Engineer: The target is a DUF3906 family protein from Brevibacillus.

Target sequence: MFLYKVEIVTVENESFAAIVLAESDEKAFSYAESQFRRQLLTPPAIKEISVVEKKYVEKGKGYILETR

Starting antibody Fv: VH: QVQLVQSGAEVKKPGASVKVSCKASGYTFTAYAIHWVRQAPGQGLEWMGTIFVSSGSTNYAQKFQGRVSMTRDTSTSTVYMELSSLRYEDTAVYYCARDLVVRRGNKLILLLNILAYWGQGTLVTVSS VL: QSVLTQPASVSGSPGQSITISCTGTSSDIGRYNSVSWYQQHPGKAPKLMIYEVSKRPSGVSSRFSGSKSGNTASLTISGLQAEDEADYYCFSETSSGINVFGGGTKLTVL

Predicted starting complex, target first:
Amino acid sequence: MFLYKVEIVTVENESFAAIVLAESDEKAFSYAESQFRRQLLTPPAIKEISVVEKKYVEKGKGYILETR
Amino acid sequence: QVQLVQSGAEVKKPGASVKVSCKASGYTFTAYAIHWVRQAPGQGLEWMGTIFVSSGSTNYAQKFQGRVSMTRDTSTSTVYMELSSLRYEDTAVYYCARDLVVRRGNKLILLLNILAYWGQGTLVTVSS
Amino acid sequence: QSVLTQPASVSGSPGQSITISCTGTSSDIGRYNSVSWYQQHPGKAPKLMIYEVSKRPSGVSSRFSGSKSGNTASLTISGLQAEDEADYYCFSETSSGINVFGGGTKLTVL
Repeated sequence: MFLYKVEIVTVENESFAAIVLAESDEKAFSYAESQFRRQLLTPPAIKEISVVEKKYVEKGKGYILETR
Repeated sequence: QVQLVQSGAEVKKPGASVKVSCKASGYTFTAYAIHWVRQAPGQGLEWMGTIFVSSGSTNYAQKFQGRVSMTRDTSTSTVYMELSSLRYEDTAVYYCARDLVVRRGNKLILLLNILAYWGQGTLVTVSS
Repeated sequence: QSVLTQPASVSGSPGQSITISCTGTSSDIGRYNSVSWYQQHPGKAPKLMIYEVSKRPSGVSSRFSGSKSGNTASLTISGLQAEDEADYYCFSETSSGINVFGGGTKLTVL
């Protein structure tokens, strides 16, 4: 089980970061796409999905995401 | 080894529906989208639409809106394309195709509009 | 308009280079670096030859190369061989989120 940081880029070149728990890189694609659809009202068309980073799940692991 | 195996040829009458299957193997089925592309005899390739297997979300070419339905069955790793209200001009070979995944440095990247793996095609003939 | 224009046919002799054009608009080819090229022999499924303008998938000969300038993408085949005789299609995403093929080009090797 891994904690994934996944980047989703739309056809309009908007970038989104998705944080998902997944068993594998392929599952991370699956979960990130599903969360993108579920969490956006009118999700734009996706151009690419990238596994940027993964970590084994354990206490204290996480990602710092810049919000500015 | 990625394989996409499609159902056999079909003969249909005008006004009927056809449902073509595309069974996937050799990869994680839910991780990718499946595209449907058709080719009328002597003609070029025509993109019909895309199904994102994980969510079931679809995106259809405007020409087929209202007549096409793309679905999937994750228990059998199979995608379906159903085309209704068939016309003579719907006679074509129908292909399913899967996206390309590439590695760039330490990133694994799914390229959703690059048709890397193709099924063998299914001939649908519409005749009286 | 989201239609990609290709010449209906091109021809060349063995060993020569040929180029197939794919002209779109600022809403497709001119906007995105996603254009891909497919080779199709008679009775066969298409095969991916070039993706993201100029990249070759594993197993595709370096004789195949791609580029774009403005609203026109190009596929170049060098060292032309008899087995290169096929139909060639370009493919692109558009600003409307719909994908489109070019009309196709028949390559004849003389």

Analyst: None of these binders has been made or tested, so the structures and binding effects are all predictions.

Engineer: Numbering sequentially along each chain, with H: and L: for the antibody's heavy and light chains and no prefix for the target, what does glutamine in place of H:Ala31 do?

Analyst: Computed binding goes down sharply. This CDR-H1 alanine nestles against Glu26 and Phe29 on a target helix. With glutamine the complex has no reliable predicted arrangement, so its contacts are unknown, though the longer side chain may simply lack room. The starting design remains the baseline.

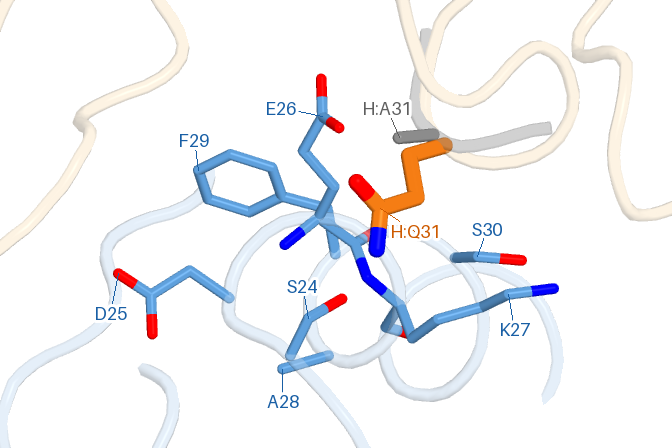
Glutamine (orange) in place of H:Ala31 (gray), laid onto the earlier design's pose, with target residues including Glu26 and Phe29 in blue. Dashes in these pictures mark polar contacts in a single prediction; some don't hold up in repeat predictions, and the text doesn't count them.

Engineer: What about glycine in place of H:Asp99, at the base of CDR-H3?

Analyst: Computed binding goes up, and the glycine joins the baseline. Neither residue holds a contact with the target. Elsewhere, H:Phe52 comes to rest against Ile46 while H:Val101 leaves Phe29. That exchange doesn't clearly explain the gain; removing a charge or freeing the backbone may help the loop settle.

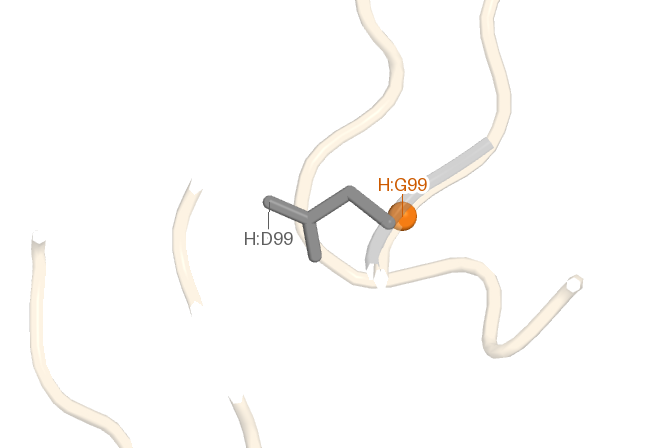
Glycine in place of H:Asp99, with no target residue near enough to show.

Engineer: How does isoleucine in place of H:Ala31 fare?

Analyst: It sends computed binding far down, so alanine stays. Isoleucine touches Phe29 but no longer Glu26. H:Thr28 loses its backbone hydrogen bond to Glu26 and its contact with Lys27, and H:Thr30 loses a backbone hydrogen bond to Ser30. The branched side chain seems to wedge the loop away from the helix.

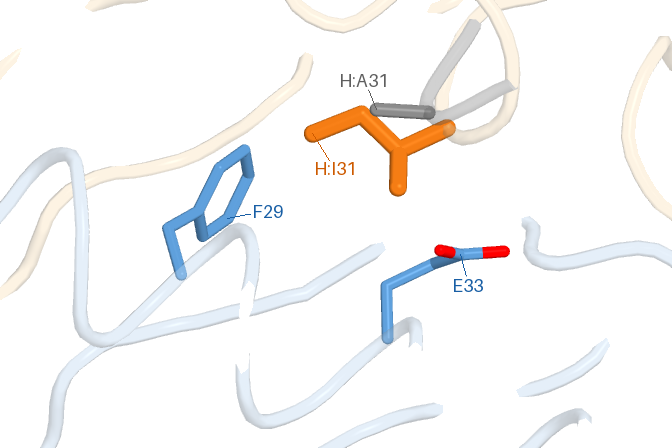
Isoleucine in place of H:Ala31 near Phe29 and Glu33, with the old binder laid onto the new pose.

Engineer: And threonine in place of H:Ile109, in CDR-H3?

Analyst: Computed binding goes up, making this the baseline. Threonine lies against Glu48 as isoleucine does, and adds a hydrogen bond to Ser50. Salt bridges also appear from H:Arg104 to Glu48 and from H:Lys107 to Glu7, although packing is lost between H:Phe52 and Ile46 and between H:Leu110 and Ile49. Threonine probably suits this polar face of the target strand because it keeps the branching that strands favor while offering a hydroxyl.

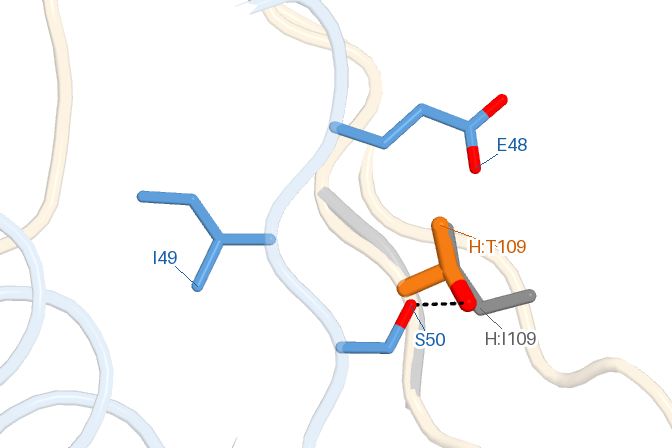
Threonine in place of H:Ile109, beside Glu48, Ile49 and Ser50.

Engineer: The next round puts tryptophan in place of H:Tyr32, in CDR-H1. What happens?

Analyst: Computed binding goes down a long way, and tyrosine is retained. Tyrosine both leans on Glu26 and hydrogen-bonds to it, whereas tryptophan finds no lasting contact. H:Thr28 also loses its hydrogen bonds to Glu26, and H:Ala31 comes off Phe29. A larger ring without the hydroxyl apparently unsettles the whole arrangement around that glutamate.

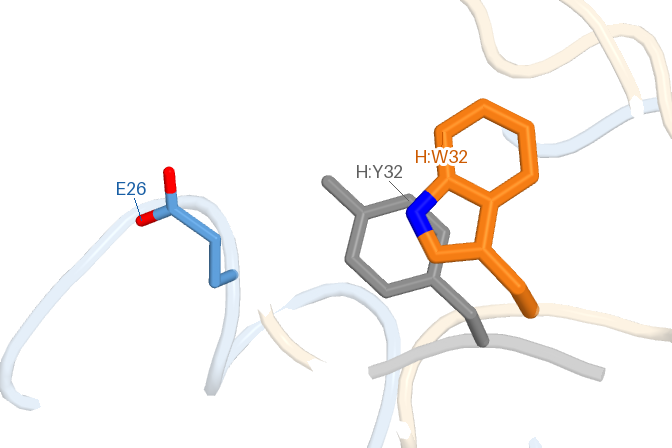
Tryptophan in place of H:Tyr32, shown with Glu26.

Engineer: What comes of methionine in place of H:Leu111, in CDR-H3?

Analyst: Computed binding holds about level, and the baseline keeps leucine. Leucine rests on Glu48, while the more flexible methionine only grazes Lys47 and Glu48; elsewhere, H:Phe52 gains contact with Arg37. Close packing against Glu48 therefore looks dispensable at this position.

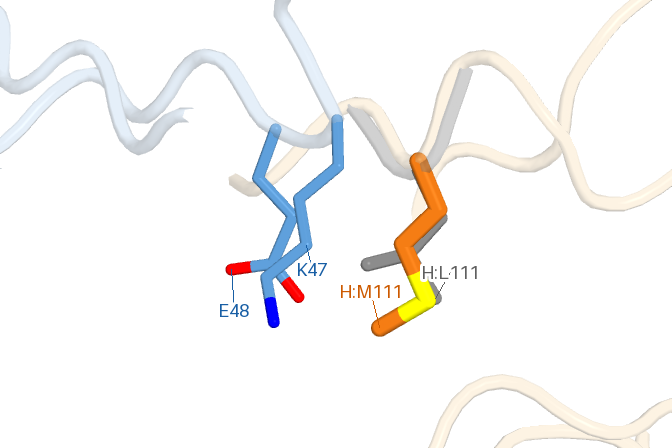
Methionine in place of H:Leu111, near Lys47 and Glu48.

Engineer: On the light chain, what does lysine in place of L:Arg31 do?

Analyst: It leaves computed binding about the same, so arginine stays. Either side chain reaches from CDR-L1 to form a salt bridge with Glu12, in a target loop. The positive charge is preserved, and the shape of the group carrying it seems to matter little.

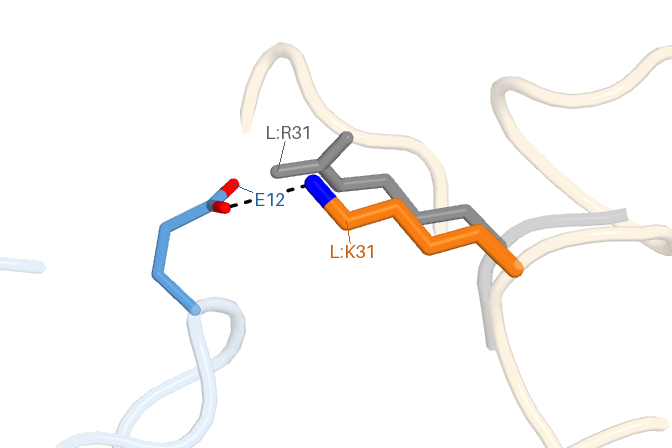
Lysine in place of L:Arg31, shown with Glu12.

Engineer: How about tyrosine in place of H:Ser54, in CDR-H2?

Analyst: Computed binding is essentially unchanged, and the change is not kept. Serine hydrogen-bonds to Ser30, including its backbone, and to Ser34. Tyrosine instead lies along Ser30, Tyr31 and Ser34. Arg37 gains packing from H:Phe52 and a hydrogen bond from H:Ser57, but H:Ala31 leaves Phe29 and H:Ser55 loses its backbone bond to Glu33. The new contacts plausibly offset the lost ones.

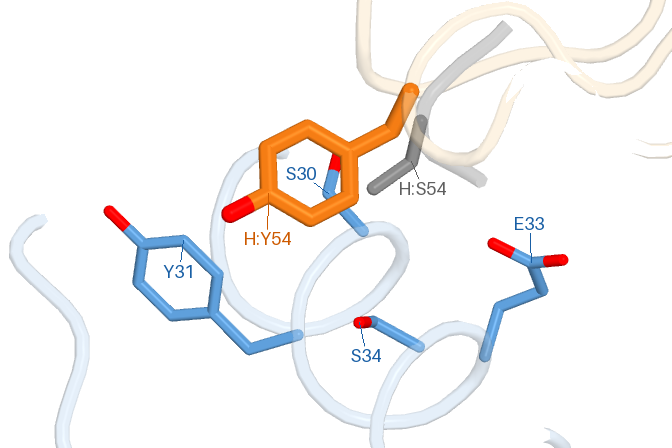
Tyrosine in place of H:Ser54, alongside Ser30, Tyr31, Glu33 and Ser34.

Engineer: What is the effect of isoleucine in place of H:Leu112, in CDR-H3?

Analyst: Computed binding goes up, and isoleucine is carried forward. Both isomers sit against Ile46, Lys47 and Ile49 and pair backbone to backbone with Lys47. L:Tyr32 shifts its hydrogen bond from Glu12 to the backbone of Val11, and L:Arg31 loses its salt bridge to Glu12. These contacts give no obvious reason for the gain. Isoleucine branches close to the backbone, which may favor the extended shape needed for strand pairing.

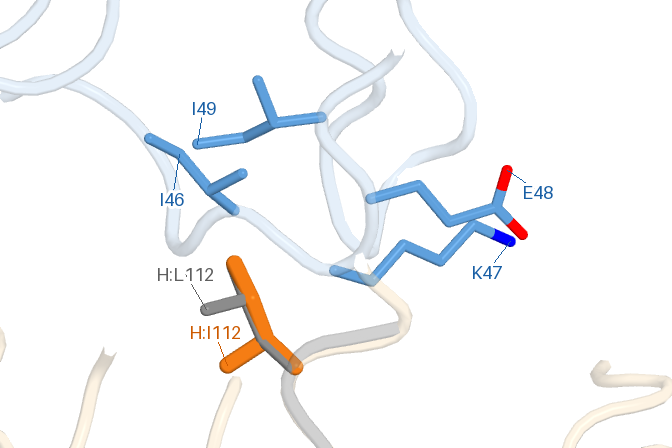
Isoleucine in place of H:Leu112, beside the target stretch from Ile46 to Ile49.

Engineer: And arginine in place of H:Thr28, in CDR-H1?

Analyst: That takes computed binding down, so threonine remains. Arginine keeps the backbone hydrogen bond to Glu26 and still touches Glu26 and Lys27. However, threonine's side-chain bond to Glu26 is gone, as is the backbone bond from H:Thr30 to Ser30. The new positive charge also sits near Lys27, so repulsion probably adds to the cost.

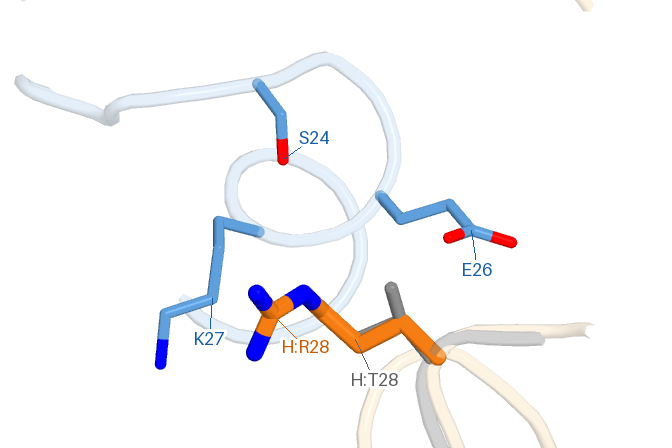
Arginine in place of H:Thr28, near Ser24, Glu26 and Lys27.

Engineer: What does proline in place of H:Leu100 do?

Analyst: Computed binding hardly moves, and the baseline stands. Neither residue engages the target steadily from this spot early in CDR-H3. H:Val101 picks up contact with Phe29 as H:Leu108 loses it, and H:Ile112 comes off Ile49. The loop seems to absorb proline's rigid ring with some rearrangement.

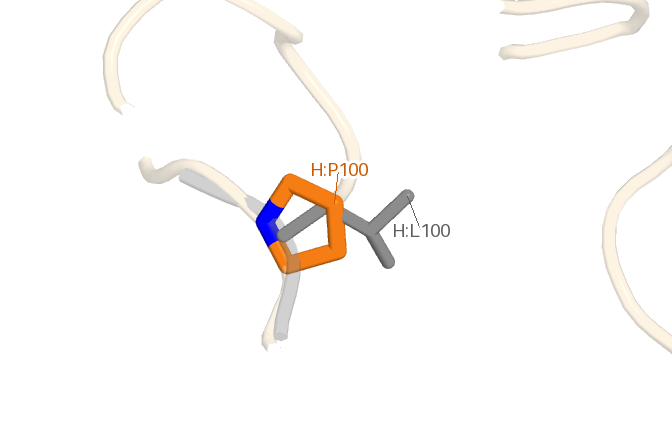
Proline in place of H:Leu100, with no target residue close enough to appear.

Engineer: How does the round with leucine in place of H:Ala31 turn out?

Analyst: Computed binding goes down steeply, and alanine is kept. Leucine still touches Glu26 and Phe29, but H:Thr28 loses its backbone bond to Glu26 and its contact with Lys27. H:Ser54 gains a hydrogen bond to Glu33 while losing the one to the Ser30 backbone. Since glutamine, isoleucine and leucine all cost heavily, size is a likelier cause than polarity.

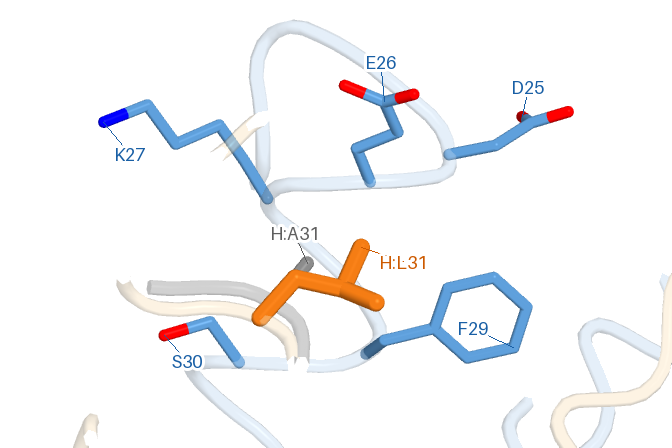
Leucine in place of H:Ala31, with Asp25, Glu26, Lys27, Phe29 and Ser30.

Engineer: What about alanine in place of L:Pro57, in CDR-L2?

Analyst: There is no real shift in computed binding, and proline stays. Neither residue makes a stable contact with the target, so removing the ring presumably has little bearing on the interface.

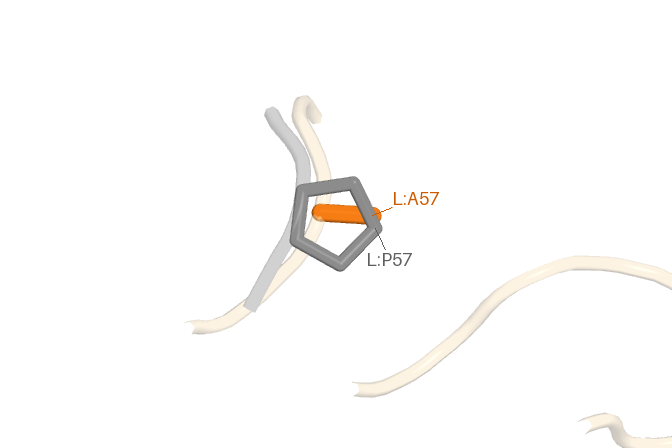
Alanine in place of L:Pro57, with no target residue within drawing range.

Engineer: And glycine in place of H:Leu111?

Analyst: Computed binding goes far down, so leucine remains. Glycine gives up the packing on Glu48 and only brushes Lys47, while neighboring H:Ile112 loses Ile49. L:Arg31 and L:Tyr32 regain their bonds to Glu12, the tyrosine releasing the Val11 backbone. Methionine also loosens the Glu48 contact without this penalty, so glycine's flexibility may be the trouble, weakening the strand shape of CDR-H3.

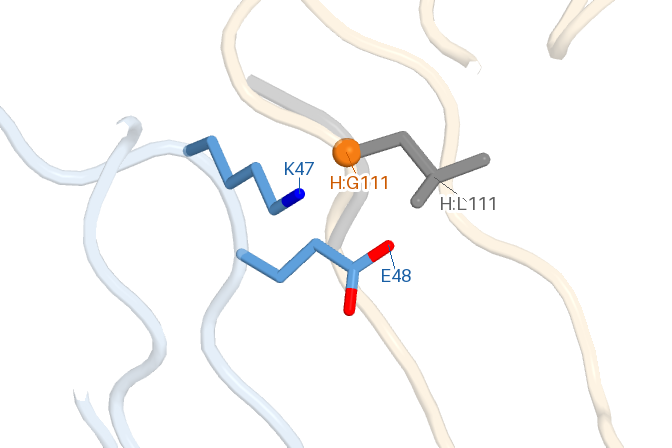
Glycine in place of H:Leu111, shown with Lys47 and Glu48.

Engineer: What follows from aspartate in place of L:Asn33, in CDR-L1?

Analyst: Computed binding stays roughly where it is, and the change is set aside. Neither the amide nor the similarly sized acid keeps hold of the target. The salt bridge from L:Arg31 to Glu12 returns without evident benefit, suggesting that it counts for little.

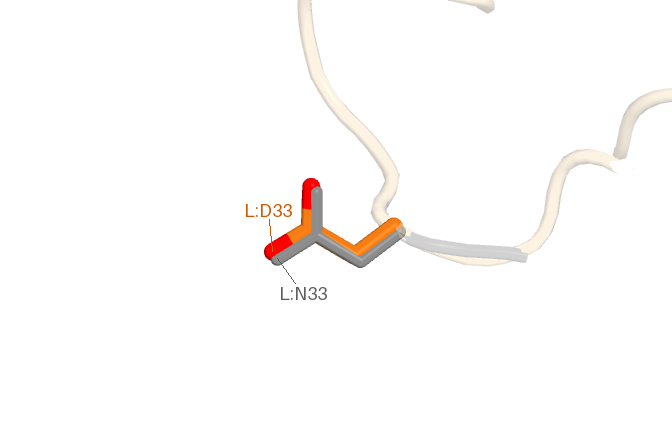
Aspartate in place of L:Asn33, with no target residue close enough to draw.

Engineer: How about glutamine in place of H:Asn106, in CDR-H3?

Analyst: Computed binding comes out much the same, leaving asparagine in the baseline. Both amides merely skim Val51 and Val52, and glutamine's extra length finds no new partner.

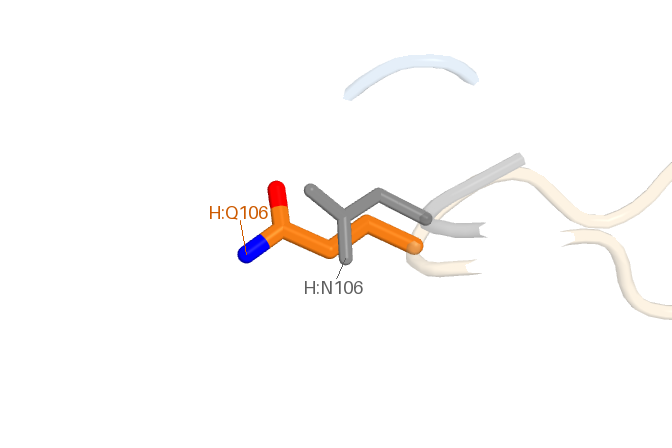
Glutamine in place of H:Asn106, near Val51 and Val52.

Engineer: What does serine in place of L:Thr94 do?

Analyst: It makes no appreciable difference to computed binding, so threonine stays. This CDR-L3 position has no persistent target contact with either residue, and the change keeps the hydroxyl while removing only a methyl group.

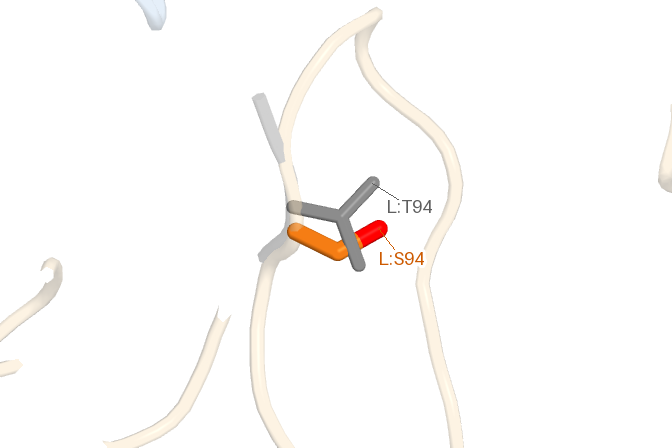
Serine in place of L:Thr94, with no target residue near enough to include.

Engineer: And asparagine in place of H:Ser55, in CDR-H2?

Analyst: Computed binding goes down, and serine is retained. Serine hydrogen-bonds to Glu33 through both backbone and side chain and rests against Arg37; asparagine has only a glancing contact with Arg37. Next door, H:Ser54 lets go of Ser30 and bonds to Glu33. New contacts from H:Phe52 to Arg37 and L:Arg31 to Glu12 apparently cannot compensate. The larger amide probably disturbs the loop's close fit to the helix.

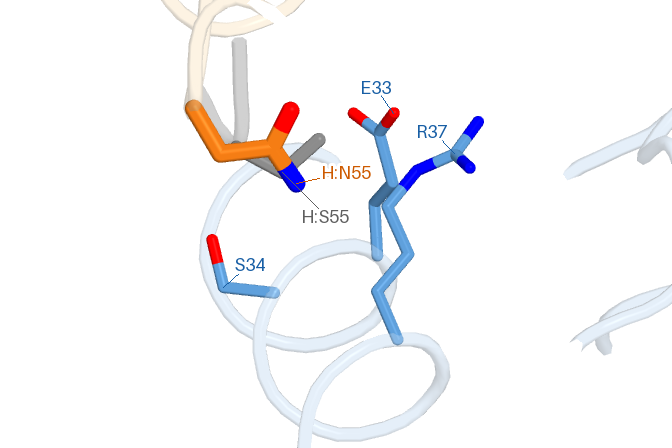
Asparagine in place of H:Ser55, beside Glu33, Ser34 and Arg37.

Engineer: Which design is best overall?

Analyst: The one with glycine in place of H:Asp99, threonine in place of H:Ile109 and isoleucine in place of H:Leu112, all in CDR-H3. Its computed binding is far above that of the start, and its interface is predicted with confidence.

Final sequences: VH: QVQLVQSGAEVKKPGASVKVSCKASGYTFTAYAIHWVRQAPGQGLEWMGTIFVSSGSTNYAQKFQGRVSMTRDTSTSTVYMELSSLRYEDTAVYYCARGLVVRRGNKLTLLINILAYWGQGTLVTVSS VL: QSVLTQPASVSGSPGQSITISCTGTSSDIGRYNSVSWYQQHPGKAPKLMIYEVSKRPSGVSSRFSGSKSGNTASLTISGLQAEDEADYYCFSETSSGINVFGGGTKLTVL

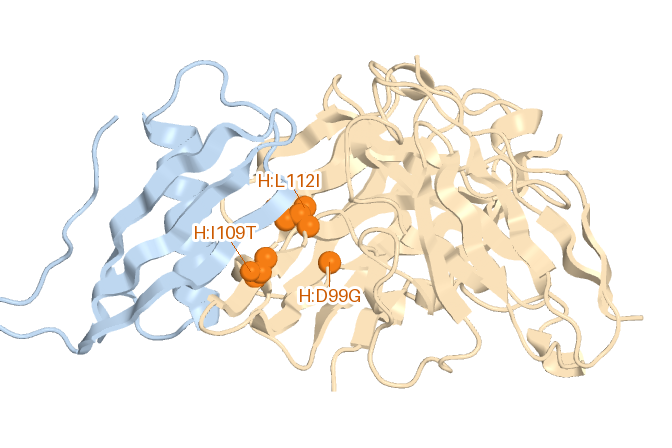
The whole final complex, with the target pale blue, the binder pale orange and the side chains that differ from the start as orange spheres.

Engineer: So what does this target want from a binder?

Analyst: The predictions favor a heavy chain that grips both a strand and a helix. Along the strand, H:Leu108, H:Leu110 and H:Ile112 pair their backbones with Val51, Ile49 and Lys47, while the two leucines cover Phe29 with hydrophobic side chains. Threonine is preferred to isoleucine at H:109, facing Ser50, and isoleucine to leucine at H:112. H:111 accepts leucine or methionine, but glycine is costly there, even though it improves on aspartate at H:99, off the interface.

On the helix, the predictions favor a small residue at H:31 and hydroxyl groups for the glutamates: H:Thr28 and H:Tyr32 for Glu26, and H:Ser55 for Glu33. H:54 takes either serine or tyrosine. They argue against bulk at H:31, tryptophan at H:32, asparagine at H:55 and arginine at H:28 beside Lys27. The light-chain changes tried leave computed binding about level, so the predictions put the priority on a close fit to the helix and a well-paired CDR-H3 strand.